# Side-chain swaps in a minibinder against RhiN

The target was the bacterial rhamnogalacturonides degradation protein RhiN.

Target sequence: MKKIYIFLSLALFWGHTVLAGCVESEARSSKAVIEIIHKVNNYWQTTHPKHGRAFWDNAAYHTGNMEAYFLTGKPEYLQFSKDWAVHNEWKGAKSDNKANWKYGYGESDDYVLFGDYQICFQVYADLYNLEPDAYKIARAREVMEYQMSTPERDYWWWLMACIW

Starting binder: SEAEYLAAKKSFYESVYARLKAAAAGVTDPDLKAKLDKLIAEFDALLAELDGGDYSFDEKDSILGDMGATLIEINATLFMSRFDPN

Folding the sequences together gives this model.
Amino acid sequence: MKKIYIFLSLALFWGHTVLAGCVESEARSSKAVIEIIHKVNNYWQTTHPKHGRAFWDNAAYHTGNMEAYFLTGKPEYLQFSKDWAVHNEWKGAKSDNKANWKYGYGESDDYVLFGDYQICFQVYADLYNLEPDAYKIARAREVMEYQMSTPERDYWWWLMACIW
Amino acid sequence: SEAEYLAAKKSFYESVYARLKAAAAGVTDPDLKAKLDKLIAEFDALLAELDGGDYSFDEKDSILGDMGATLIEINATLFMSRFDPN
Repeated sequence: MKKIYIFLSLALFWGHTVLAGCVESEARSSKAVIEIIHKVNNYWQTTHPKHGRAFWDNAAYHTGNMEAYFLTGKPEYLQFSKDWAVHNEWKGAKSDNKANWKYGYGESDDYVLFGDYQICFQVYADLYNLEPDAYKIARAREVMEYQMSTPERDYWWWLMACIW
Repeated sequence: SEAEYLAAKKSFYESVYARLKAAAAGVTDPDLKAKLDKLIAEFDALLAELDGGDYSFDEKDSILGDMGATLIEINATLFMSRFDPN
């Protein structure tokens, strides 16, 4: 009886340990990933309180920040990308004069059609889908409609920035 | 070389096209699907023209330019489908 009880106790303990270990391992993996996201992204946001322009580098950060929000549900992450979008007036390059809009490589406000100034539209689309309002996608719509009516034939390298 | 330039441009456009065509397969709105199907047919016709003809460098680059413009229209149509439910 003592040997059987010890055996049954060890088997139950071993089964509990294995099951708890699997659940704990999965929970630890998810928790560890979320903790790393929080450490890195919280540090970034606290050390970069001034929002930059809607160019490819900042837009790449904010696409990642939106993924961090979708994964964690942390409302501060969502607000950080909202504030960036507001800072940039929900635009890439800011020229309103379509006659001056350029596909070519450049960083001035006229390079509205430059792919590096269009990556931000992915962030604005995500923000729109979370809380719809026309102003959030107004420039993106304008740029897409312009491109559909006047497609560039010799600007093939810009497609790297606009791929879905 | 000219041949290497054209091959690189074609290869890049074909890779972009494959991704856009895969995304287009997920579109269910009948009007958007009809527009995308038309643009996909246009790209396929241009690619067949490029591969089937005995063209100069400038003529091949012109066909590739039309292919690029078609890709821009597909991409813009797909982007608009994300937030224009009707």

All structures and outcomes here were computed by a predictive model rather than measured in an experiment.

## F to I at position 83

Binder F83, in the loop after helix 3, rested against target A125, Y128 and I137. The swap to I was predicted to improve binding, and this mutant became the working design. I83 kept those contacts and added target R141, while binder R82 gained a hydrogen bond to the backbone of target Q122. A compact, branched side chain may fit this largely nonpolar patch better than a ring.

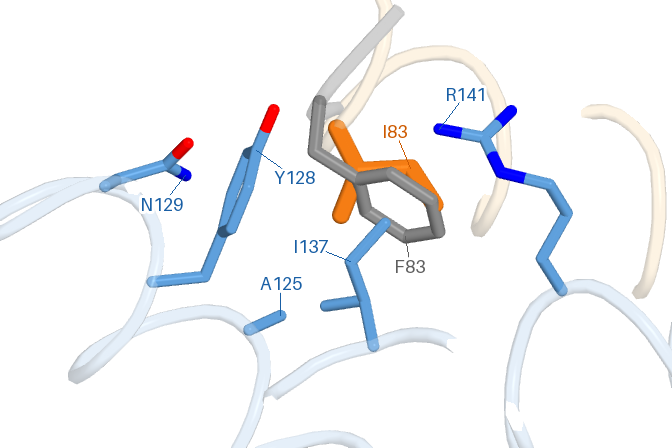
F to I at position 83, with the old side chain gray, the new one orange and target residues, including A125, Y128 and I137, blue. Dashes in these pictures mark polar contacts in a single prediction; the text goes by what most predictions agree on, which may be fewer bonds.

## G to N at position 68

In helix 3, binder G68 only grazed target E152 and M160. Predicted binding was about the same with N, so G stayed. N68 hydrogen-bonded to target W158 and the backbone of E152, R153 and Y155. However, the binder shifted and its E73 left target P151, possibly offsetting the gain.

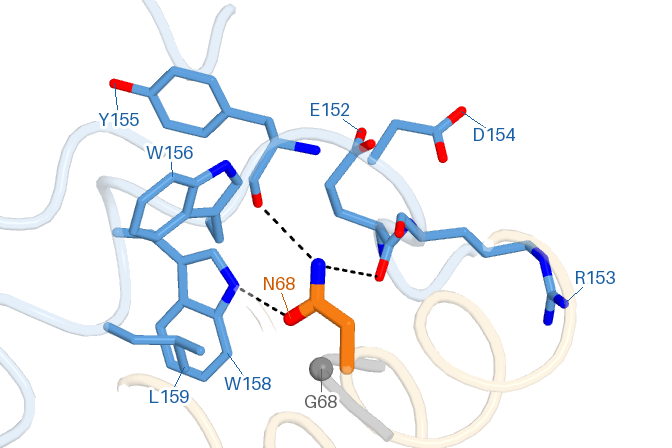
G to N at position 68, beside target E152, R153, Y155 and W158.

## L to Y at position 50

Binder L50, in helix 2, had no lasting contact with the target. The swap left predicted binding essentially unchanged and was dropped. Y50 also stayed clear of the target, which probably explains the result.

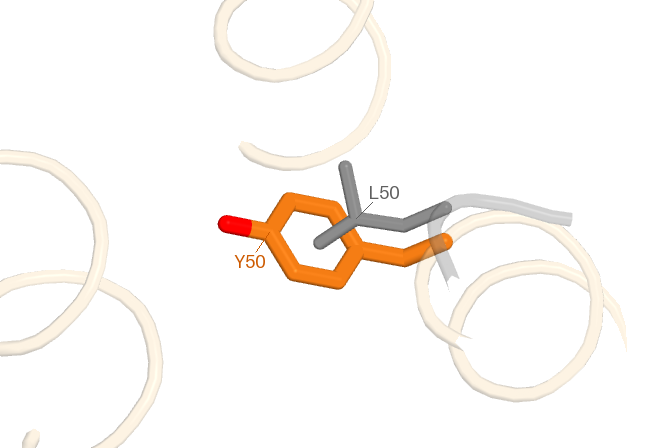
L to Y at position 50, with no target residue nearby.

## A to R at position 76

Binder A76, in helix 3, lay against target M144 and M148. R was predicted to impair binding and was not kept. It retained both contacts and formed a salt bridge with target E145, but the binder moved, losing contacts with target P151 and E152 and a hydrogen bond to R153. The long side chain was probably too bulky here.

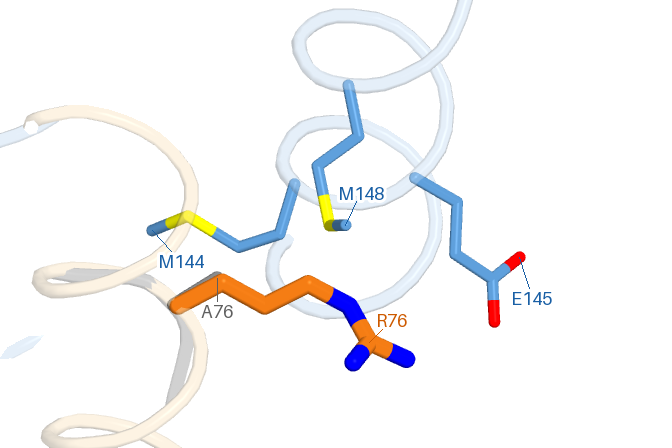
A to R at position 76 near target M144, E145 and M148, with the old binder overlaid on the new pose.

## E to Q at position 73

Binder E73, in helix 3, touched target P151. The swap was predicted to improve binding and entered the working design. As the binder shifted, Q73 stayed on target P151, reached M148 and hydrogen-bonded to its backbone. Unlike a carboxylate, an amide can donate a hydrogen bond to a backbone carbonyl, a plausible source of the gain.

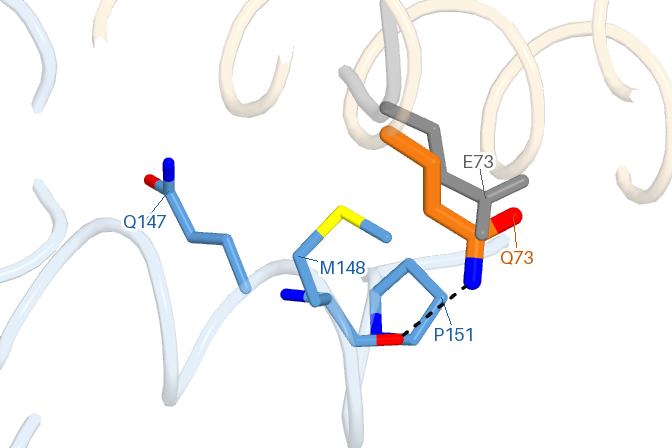
E to Q at position 73, beside target Q147, M148 and P151.

## A to E at position 69, M to L at 80, I to V at 83 and D to E at 84

In helix 3, binder A69 touched target P151 and R153, and binder M80 met target R141 and M144. In the loop, binder I83 covered its nonpolar patch and D84 brushed target R141. Together the swaps were predicted to be neutral, and none was kept. E69 added a salt bridge with target R153, and the V83 backbone bonded to target R141. Packing lost elsewhere, on target P151 and E152, may have cancelled these gains.

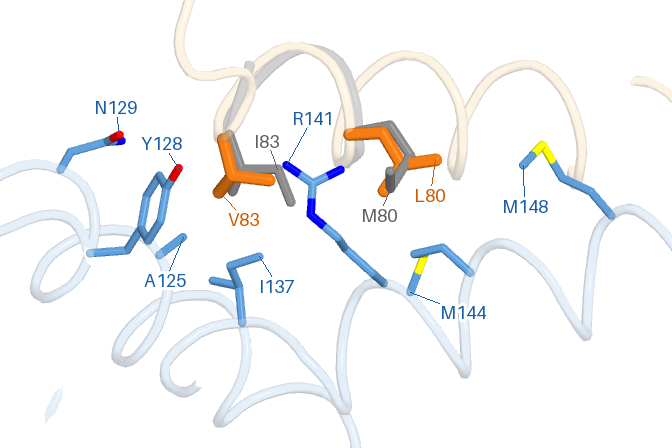
I to V at position 83 and M to L at 80, near target Y128, I137, R141 and M144.

## G to N at position 68 and D to S at 84

Binder G68 now skimmed target E152 and L159, and binder D84 scarcely reached target R141. This mutant was predicted to improve binding and became the working design. N68 lay against target R153 and hydrogen-bonded to its backbone, while S84 made no stable contact. The contacts suggest that N68 helped in this setting, though the pair did not separate the two effects.

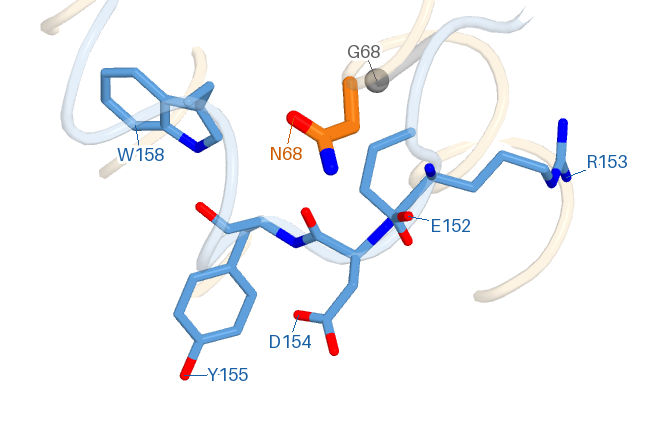
G to N at position 68, near target E152, R153 and Y155.

## K to Q at position 33 and K to E at 38

Neither lysine, both in binder helix 2, made steady contact with the target. Predicted binding hardly moved, and both swaps were dropped. The new residues were probably too remote to matter.

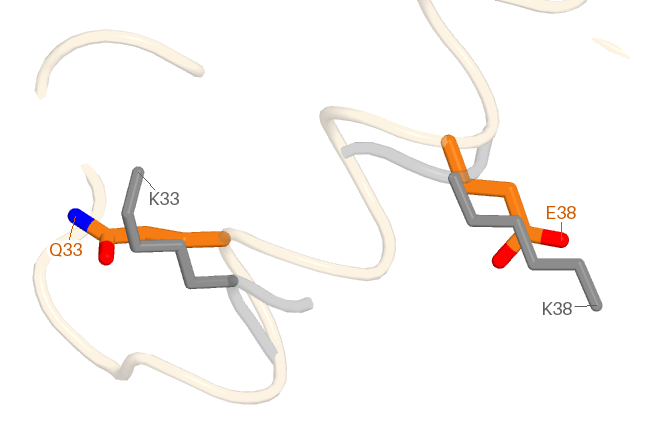
K to Q at position 33 and K to E at 38, with no target residue in range.

## K to E at position 38

Binder K38, away from the interface, was next swapped alone. Predicted binding held level, and K stayed. E38 found no target partner, suggesting that charge here mattered little.

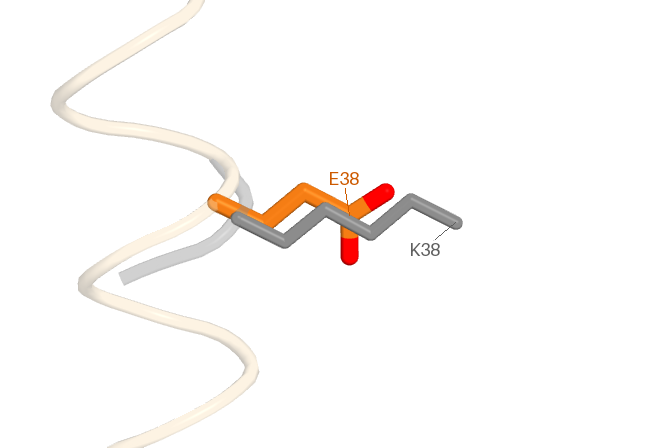
K to E at position 38, with no target residue close by.

## Y to L at position 13 and L to I at 78

Binder Y13, in helix 1, grazed target R153, and binder L78, in helix 3, grazed target W164. The mutant was predicted to bind about as well and was set aside. L13 brushed target W156 and I78 settled against target W164, but binder R82 lost its packing on target Q122, perhaps an even trade.

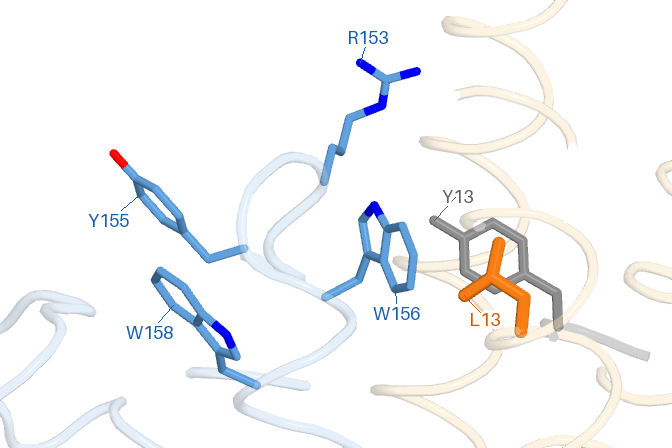
Y to L at position 13, near target R153 and W156.

## V to T at position 16, Y to F at 55, L to I at 78 and F to W at 79

Binder V16 (helix 1) and Y55 (a loop) had no steady target contacts, and L78 just reached target W164. Binder F79, in helix 3, sat among target F121, A125, A140, M144 and W164. The swaps were predicted to improve binding, and all four were carried forward.

W79 kept those neighbours, added target I137 and R141, and hydrogen-bonded to the backbone of target F121. T16 met target L159, I78 pressed on target W164, and F55 stayed clear. The larger ring of W79, with its NH donor, plausibly filled the pocket better, but this swap was never tested alone.

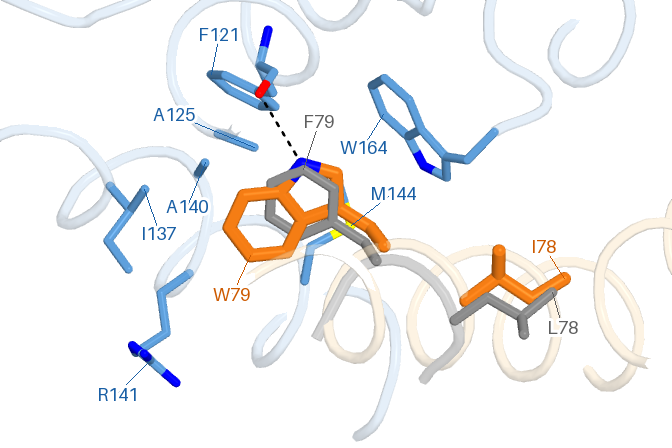
F to W at position 79 and L to I at 78, among target F121, I137, M144 and W164.

## K to L at position 9 and D to A at 66

Binder K9, in helix 1, leaned on target W156, and binder D66, in helix 3, formed a salt bridge with target R153. The pair of swaps was predicted to impair binding and was discarded. L9 preserved its contact, whereas A66 could not pair with the arginine, making the lost bridge the likelier cause.

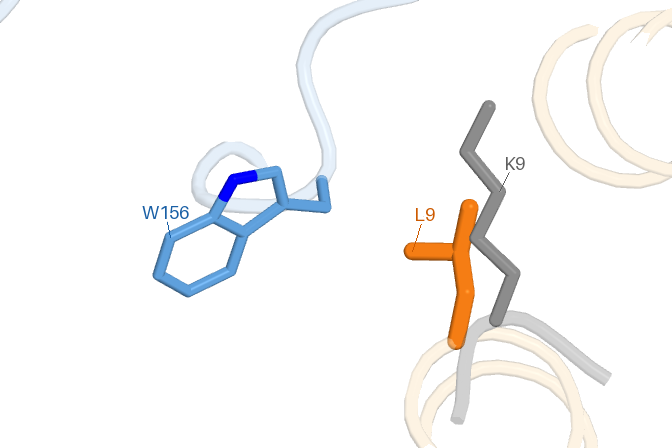
K to L at position 9, beside target W156.

## T to V at position 16

Binder T16 rested on target L159. Restoring V made little difference to predicted binding, so T remained. V16 touched target I163 instead. Either small side chain seemed acceptable, implying that T16 contributed little to the earlier gain.

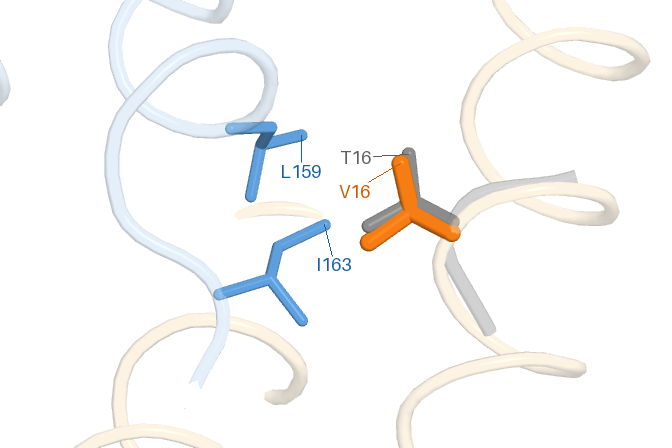
T to V at position 16, near target L159 and I163.

## R to V at position 19, Q to I at 73, N to I at 75 and R to T at 82

Binder R19, in helix 1, touched target I163. In helix 3, binder Q73 and N75 hydrogen-bonded to the target backbone at M148 and C162, respectively, and binder R82 met target Q122 and formed a salt bridge with D126. The swaps were predicted to impair binding and were rejected. Both isoleucines kept packing but lost the hydrogen bonds, T82 lost the bridge, and V19 hardly reached the target. The missing polar contacts probably mattered, though no single swap could be blamed.

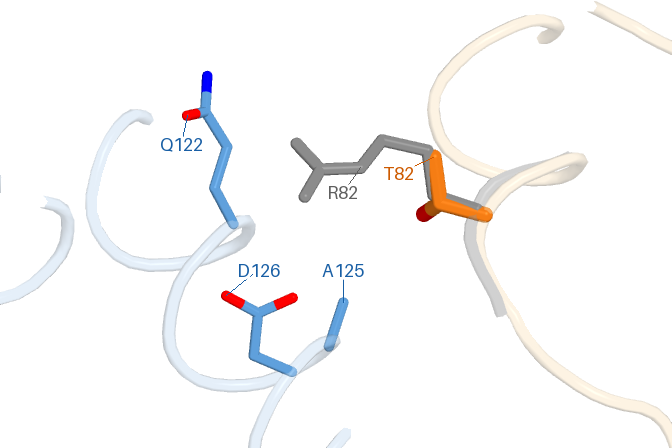
R to T at position 82, near target Q122, A125 and D126.

## Y to Q at position 13, A to G at 69, Q to G at 73 and R to N at 82

Binder Y13 lay on target W156, A69 on target P151 and Q73 on target M148 and P151, while binder R82 paired with target D126. This mutant was predicted to impair binding severely, and the working design stood. Q13 lost its contact, the glycines only skimmed the target, and N82 touched target W164 but made no salt bridge. Binder N68 also let go of target R153. These losses probably compounded, and glycine may have loosened helix 3.

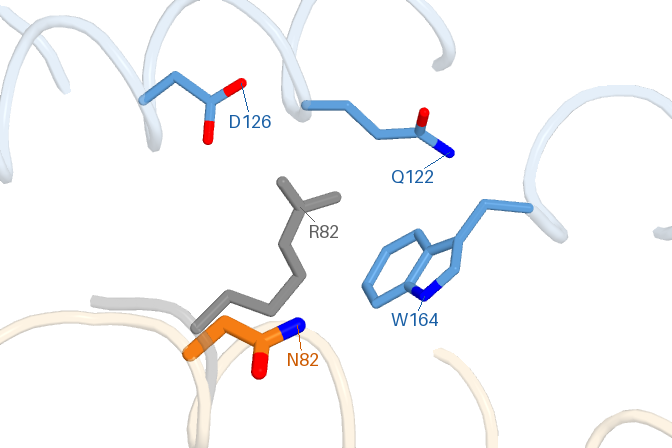
R to N at position 82, near target Q122, D126 and W164.

## N to G at position 68

Binder N68 lay against target R153 and hydrogen-bonded to the backbone of R153 and Y155. Reverting to G was predicted to impair binding, so N stayed. G68 lost those bonds, and binder F12 and T16 came away from target L159. This single swap supported a role for N68, although its earlier neutral result suggested that the benefit depended on the surrounding sequence.

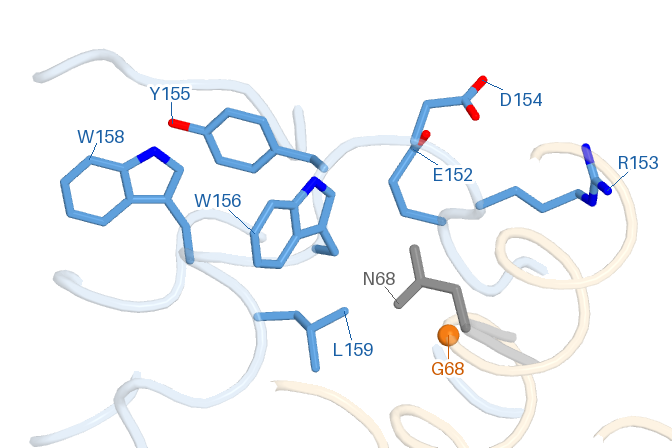
N to G at position 68, near target E152, R153, Y155 and L159.

## The resulting design

The best design carried I83, Q73, N68, S84, T16, F55, I78 and W79. Together these swaps were predicted to improve binding greatly over the start, and the interface was modelled with confidence.

Final binder: SEAEYLAAKKSFYESTYARLKAAAAGVTDPDLKAKLDKLIAEFDALLAELDGGDFSFDEKDSILGDMNATLIQINATIWMSRISPN

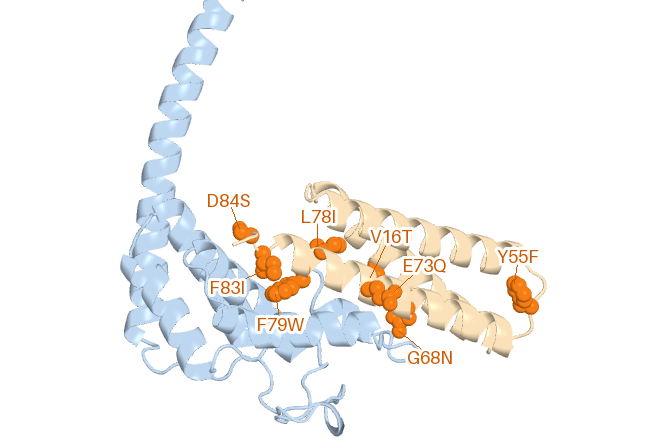
The final complex, with the target pale blue, the binder pale orange and the changed side chains as orange spheres.

## What the predictions favored

Binder helix 3 carried most of the interface, supported by helix 1 residues such as F12 against target W156, L159 and M160. The predictions favored a branched nonpolar residue at binder position 83 and, less certainly, tryptophan at 79. They favored amides that bond to the target backbone at 68, 73 and probably 75. Binder D66 and R82 appeared worth keeping opposite target R153 and D126.

Swaps in helix 2 offered no predicted gain. The changes to avoid were a bulky residue such as arginine at 76, and combinations that removed the salt bridges, replaced the amides with nonpolar side chains or put glycine at 69 and 73.